Minibinder design against a KEOPS complex Pcc1-like subunit

The target was a KEOPS complex Pcc1-like subunit from a Thermoprotei archaeon.

Target sequence: MSNYTALISISSPSKKISDALFKAIYPDSEERKITPKGSVKVSLSGNTIVIEVFAKDLTGLRAIVNSYLRNLMAAKRCIDRLNTLKHSTATGEDF

Starting binder sequence: MDEEEELLEKENAETREEASDKGKTTVVEIKIYLPDNSFEITIIVKSNEGDAEEAIADLIPLLQ

The two are predicted to dock like this:
Amino acid sequence: MSNYTALISISSPSKKISDALFKAIYPDSEERKITPKGSVKVSLSGNTIVIEVFAKDLTGLRAIVNSYLRNLMAAKRCIDRLNTLKHSTATGEDF
Amino acid sequence: MDEEEELLEKENAETREEASDKGKTTVVEIKIYLPDNSFEITIIVKSNEGDAEEAIADLIPLLQ
């Protein structure tokens, strides 16, 4: 009964980066998250993250896709900041 | 270089939308290549309401 579907594929040259992004956007306890707006499934195939979205109407589709894209971009920025902090902070901070 | 040739952004979307009737499936595909870092983002939206292009209008600014 879904009138709208979206498939978002994000390919990264680094498996480490793909793993980090995947964990940042993966739904809580299940591969598929179901909400009143629709459903979303996030999976990882090699270095490619796949986000499948199903929604009943346009508003729901846009809301879900926007949410996940914003989360993806935020996670990427966090990874970039961690790389910058590594250059700025002395190593051994943990010990 | 990202938008250089035929990333199938606007022209293909309009052509496919014209070919679809109301109540028929329409599909829009966007491919974005982030420079230097080599991220490839592909978004495919399918609509049974003939308005797939409208579904992605908000997304393009987020990806650029």
């Amino acid at each position: 009964m879904s009138n709208y579907t979206a498939l978002i594929s994000i390919s990264s040259p680094s498996k480490k980066i793909s793993d980090a992004l995947f964990k940042a956007i993966y739904p809580d306890s299940e591969e598929r998250k179901i909400t009143p707006k629709g459903s979303v499934k996030v999976s990882l195939s090699g270095n490619t993250i796949v986000i499948e979205v199903f929604a009943k109407d346009l508003t729901g589709l846009r809301a879900i896709v926007n949410s996940y894209l914003r989360n993806l971009m935020a996670a990427k920025r966090c990874i970039d900041r961690l790389n910058t902090l590594k250059h700025s902070t002395a190593t051994g901070e943990d010990f | 270089m990202d938008e250089e040739e035929e990333l199938l952004e606007k022209e293909n979307a309009e052509t496919r939308e014209e070919a679809s009737d109301k109540g028929k499936t329409t599909v829009v595909e966007i491919k974005i290549y982030l420079p230097d870092n080599s991220f490839e983002i592909t978004i495919i939206v399918k609509s049974n309401e003939g308005d797939a292009e409208e579904a992605i209008a908000d997304l393009i600014p987020l990806l650029q």

All structures and binding outcomes described here were predicted by computation, and none was measured.

Trial 1 replaced N with S at binder position 37, and the predicted effect was neutral. This loop residue had only grazed the target's P13 and K76, and serine made no consistent contact, so there was apparently little to lose. The starting sequence remained the working design.

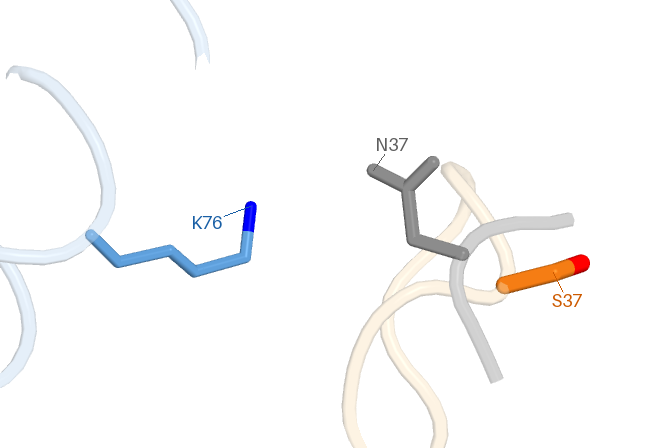
N to S at binder position 37 beside target K76, with the old side chain in gray, the new one in orange and the target in blue. The close-ups each come from a single predicted structure, whose polar contacts are dashed; the discussion ignores those that don't recur across predictions.

Trial 2 combined S to Y at position 38, K to Y at 46 and S to V at 47. The calculation disfavored the set, and it was dropped. All three lay on the binder's third strand, where S38 had rested against target P13, K46 had formed a backbone hydrogen bond with target T5, and S47 had touched target Y4. The variant could not be placed reliably on the target, so its contacts could not show which replacement was responsible.

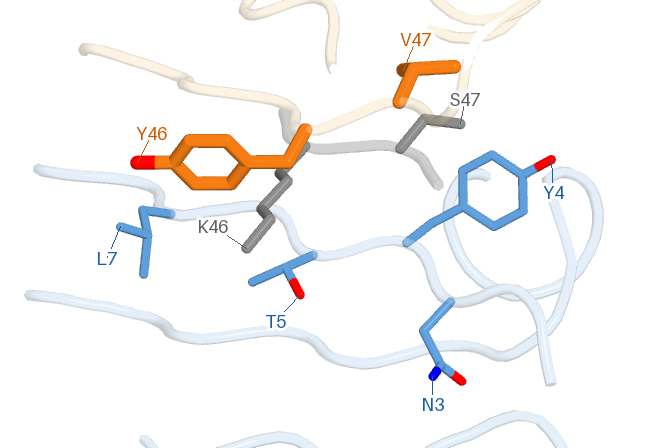
K to Y at binder position 46 and S to V at 47, with target N3, Y4, T5 and L7.

In trial 3, S to W at position 47 brought a large predicted loss and was discarded. Serine had fitted against target Y4, whereas tryptophan yielded no trustworthy model of the complex. Its double ring may have been too bulky for this end of the strand.

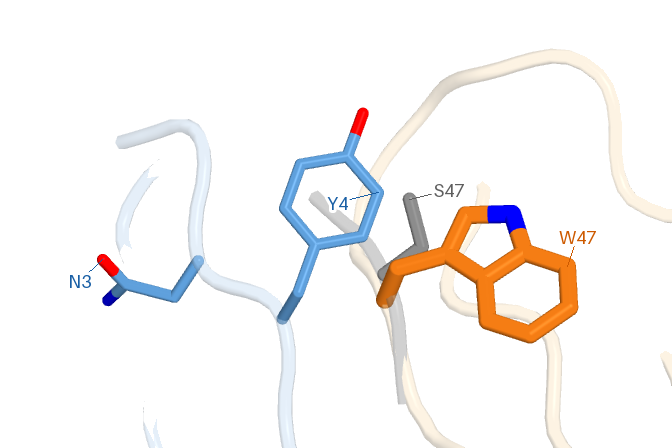
S to W at binder position 47, with target N3 and Y4.

Trial 4 made the replacement L to Y at position 34, and computed binding went up. Both residues lay against target K76 from the binder's second strand, and later models also showed the tyrosine against target M73. An aromatic ring offers a broad face to the long side chains of lysine and methionine, which may explain the gain. Y34 entered the working design.

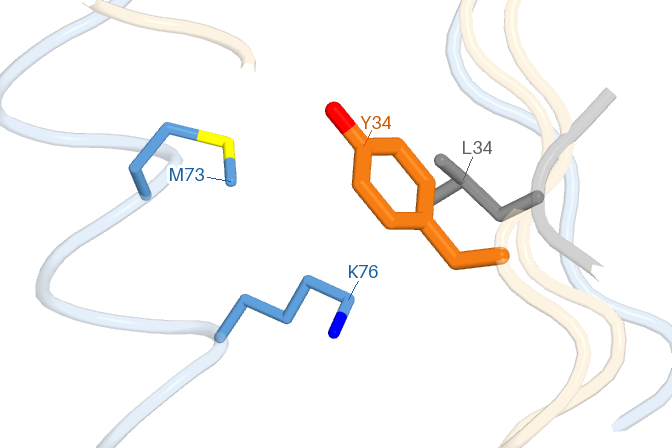
L to Y at binder position 34, with target M73 and K76.

Trial 5 brought together N to S at position 37, S to V at 47 and N to P at 48. The calculation favored the combination, and all three were carried forward. Serine gave up a hydrogen bond that N37 had by then formed with target D80, while valine kept the contact with target Y4. Proline lost the backbone hydrogen bond to target N3 but nestled against both N3 and Y4.

Contacts along the binder's helix shifted too. Binder D51 reached target L58, and binder E54 gained a salt bridge and a backbone hydrogen bond with target R62. Binder E49 let go of target N3 and Y4, as did binder L59 of target V65. A stiffer, more hydrophobic strand end may have seated the helix differently, but no single replacement could be credited.

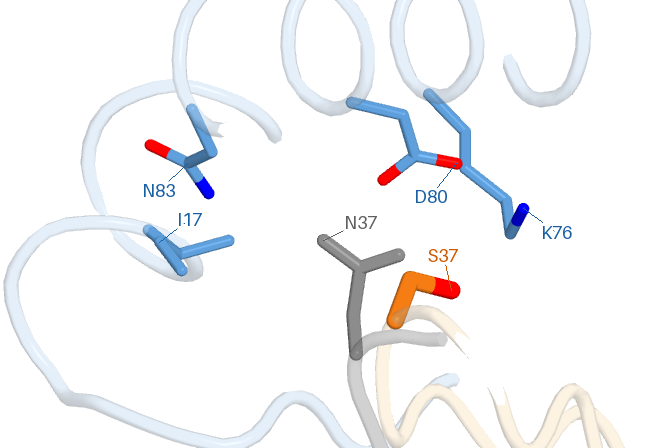
N to S at binder position 37, with target I17, K76, D80 and N83.

Trial 6 changed E to V at position 40, I to V at 41 and D to N at 51. The result was inferior by the score and was not kept. On the third strand, V40 preserved the backbone hydrogen bond to target S11, and V41 still touched target I10. On the helix, N51 stayed against target L58 but lost both the hydrogen bond and the packing with target Y4. Aspartate accepts a hydrogen bond more strongly than asparagine, making this a plausible cause, though the smaller side chain at 41 could also have contributed.

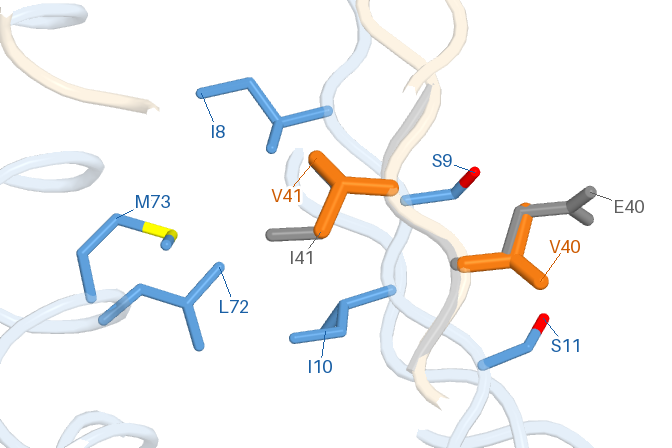
I to V at binder position 41 and E to V at 40, with target I8, S9, I10, S11, L72 and M73.

Trial 7, Q to W at position 64, had a negative predicted effect, so glutamine stayed. This C-terminal residue had made a backbone hydrogen bond with target R77, which tryptophan merely brushed. The large ring may have displaced the end of the chain, and a restored contact between binder L59 and target V65 did not make up the difference.

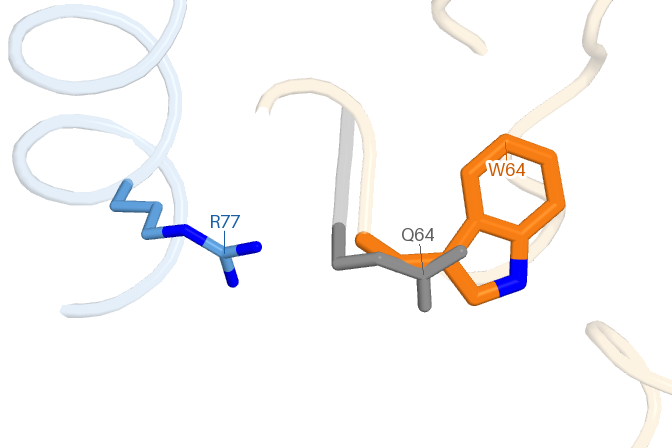
Q to W at binder position 64, with target R77.

Trial 8 introduced S to T at position 38, F to Y at 39 and L to Y at 63. Computed binding fell sharply, and the set was dropped. T38 still met target P13. Y39 kept the target's S12, I17, L21 and K76 but lost I10 and P13, and Y63 had no lasting contact where leucine had packed against target L69. Binder D51 lost target L58 and binder E54 lost its bonds to target R62, although binder I44 and D58 picked up contacts. The larger, more polar tyrosines may have suited these hydrophobic sites poorly, but their effects were not separated.

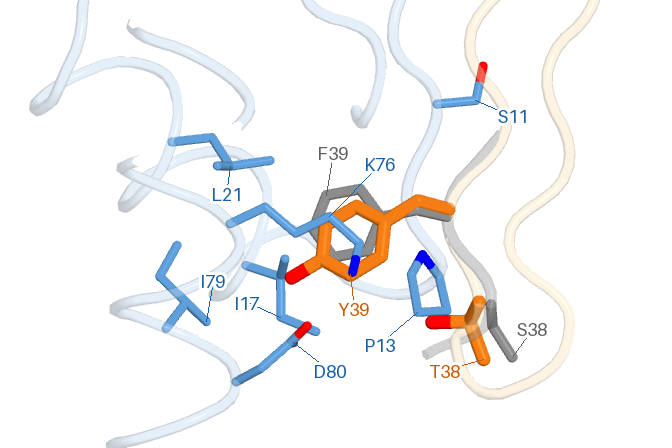
F to Y at binder position 39 and S to T at 38, with target residues including P13, I17, L21 and K76.

In trial 9, E to I at position 54 left computed binding about level, and the working design was unchanged. This helix residue lost its salt bridge to target R62 but packed against that arginine instead, keeping the backbone hydrogen bond to it and the contact with target L58. Nonpolar contact seemed able to stand in for the charge pair.

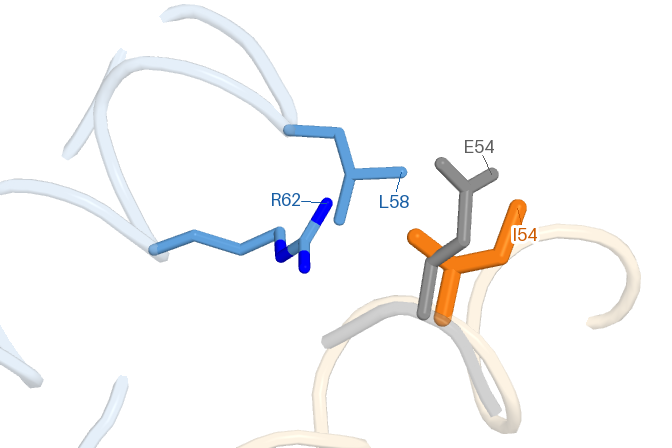
E to I at binder position 54, with target L58 and R62.

Trial 10 put L in place of S at position 38, with no appreciable predicted gain or loss. Leucine leaned on target P13 just as serine had, and its extra bulk found no new partner. Serine was retained.

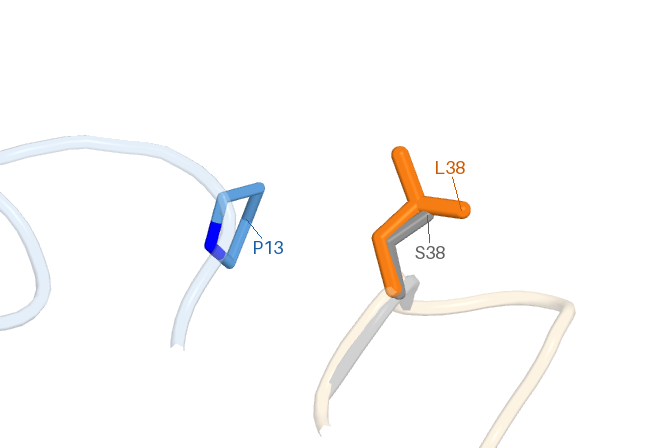
S to L at binder position 38, with target P13.

Trial 11, D to Y at position 58, was strongly disfavored by the calculation and was set aside. From the binder's helix, aspartate had formed a salt bridge with target R62 and a hydrogen bond with target N66. Tyrosine lay against both but made neither bond. Binder E54 also lost its backbone hydrogen bond to target R62, while binder I44 gained packing on target L7. This polar spot appeared to suit a short acidic side chain, and packing did not compensate as it had at binder position 54.

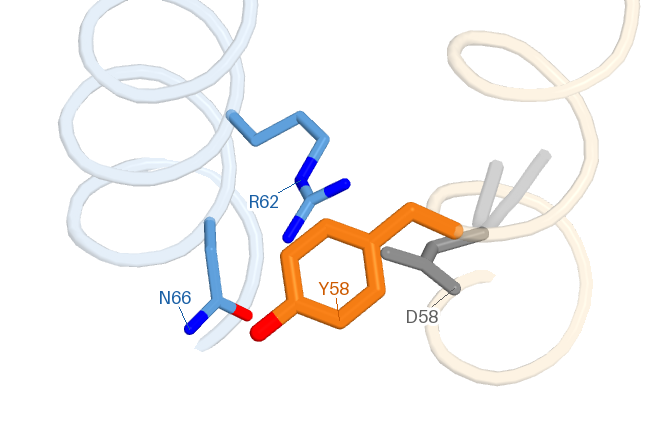
D to Y at binder position 58, with target R62 and N66.

Trial 12 joined Y to R at position 34, I to F at 44 and K to M at 46. It was far inferior by the score and was discarded. F44 and M46 kept their backbone hydrogen bonds to target L7 and T5, respectively, and added packing on them. R34, however, lost target K76 and hardly reached target M73. Binder F39 also parted from target I17, and binder I43 and L62 from target L69. Putting a positive charge beside the target's lysine may have loosened the interface, although that replacement was not tested alone.

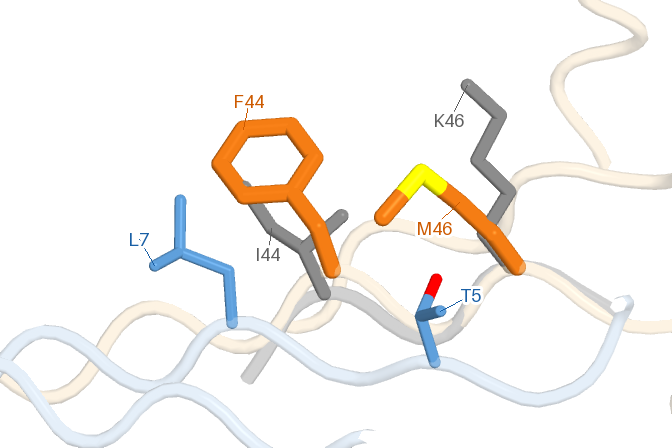
K to M at binder position 46 and I to F at 44, with target T5 and L7.

With I to T at position 41 in trial 13, the predicted effect was strongly negative, and isoleucine stayed. It had packed against target I10 from the middle of the paired strand, and the variant had no dependable bound arrangement. Threonine is close in shape to valine, which had kept that contact in trial 6, so a hydroxyl in nonpolar surroundings was the likely problem.

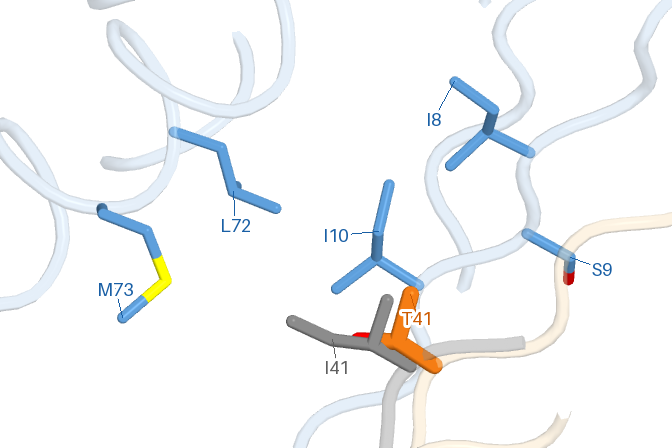
I to T at binder position 41, with target I8, S9, I10, L72 and M73.

Trial 14 changed F to T at position 39, I to P at 43 and E to R at 54. A large predicted loss followed, and none was kept. F39 had covered a patch including target I17 and L21, I43 had packed on target I8 and L69, and E54 had paired with target R62. The variant's placement was too uncertain to assign new contacts. Any of the three could have hurt, since threonine offers less hydrophobic surface, proline tends to break a strand, and arginine would face a like charge.

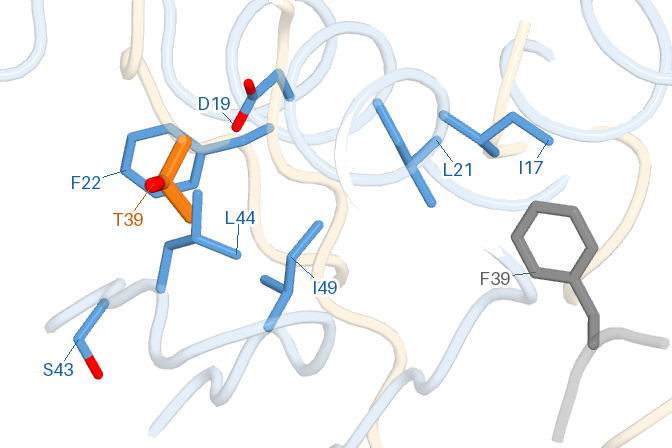
F to T at binder position 39, overlaid on the working design's pose, with target residues including I17, L21 and F22.

Trial 15 exchanged E for H at position 40. The calculation favored neither, and glutamate remained. Both made the same hydrogen bond with target S11, which ran between backbones and so presumably depended little on the side chain.

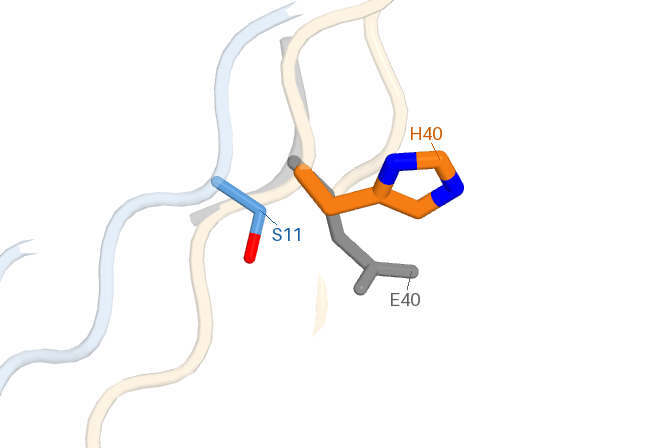
E to H at binder position 40, with target S11.

In trial 16, T to M at position 42 was about equal by the score and was not adopted. Methionine kept the backbone hydrogen bond to target S9 and added side-chain contact with it. A small polar serine probably offered little hydrophobic surface to bury.

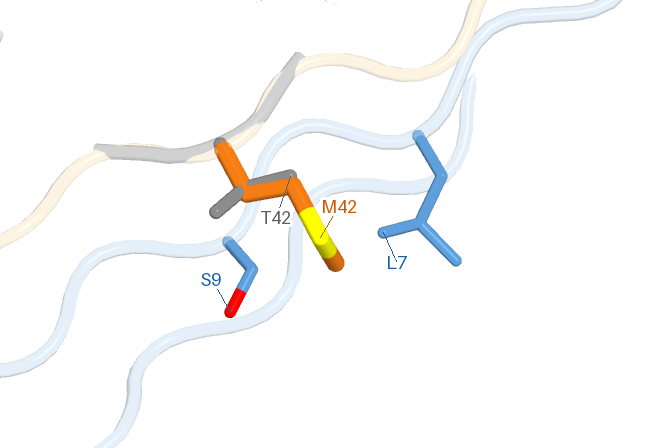
T to M at binder position 42, with target L7 and S9.

Trial 17, F to I at position 39, gave a predicted gain and became the working design. Isoleucine held on to target I17, L21 and K76 while giving up I10, S12 and P13, and binder L63 lost its contact with target L69. The contacts alone did not explain the improvement. A compact, fully nonpolar side chain that readily forms strands may simply have fitted better than a ring.

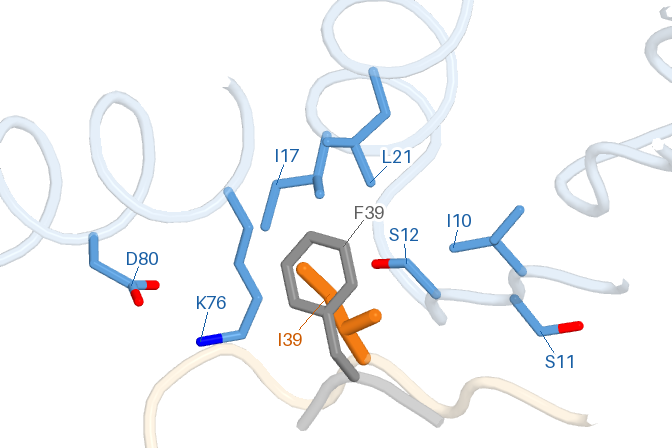
F to I at binder position 39, with target residues including I10, I17, L21 and K76.

That design was the best overall, far superior to the start by the score and with a confidently predicted interface. It carried L to Y at position 34, N to S at 37, F to I at 39, S to V at 47 and N to P at 48.

Final binder sequence: MDEEEELLEKENAETREEASDKGKTTVVEIKIYYPDSSIEITIIVKVPEGDAEEAIADLIPLLQ

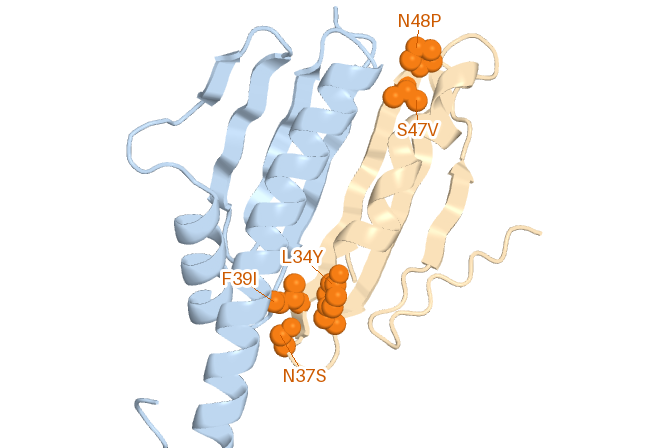
The whole final complex, with the target in pale blue, the binder in pale orange and the side chains that differ from the start as orange spheres.

The predictions favored a binder strand paired with the target's own, with backbone hydrogen bonds from binder positions 40, 42, 44 and 46 to target S11, S9, L7 and T5. Side chains at 38, 40 and 42 had some latitude. The packing positions called for medium-sized hydrophobic residues: binder I39 against target I17, L21 and K76, binder I41 against target I10 and L72, and binder I43 against target I8 and L69. Tyrosine was preferred at binder position 34, over target M73 and K76, and V47 and P48, favored as part of a set, suited the strand end by target N3 and Y4.

On the binder's helix, the models favored aspartate at 58 for target R62 and N66 and, less certainly, at 51 for target Y4. Position 54 accepted glutamate or isoleucine, and binder L62 lay against target N66, L69 and R70. The clearest replacements to avoid were polar threonine at 41, tryptophan at 47 or 64, and tyrosine at 58. Tyrosine at 39 or 63, threonine at 39, proline at 43 and arginine at 34 or 54 were also suspect, though each was disfavored only in combination with other replacements.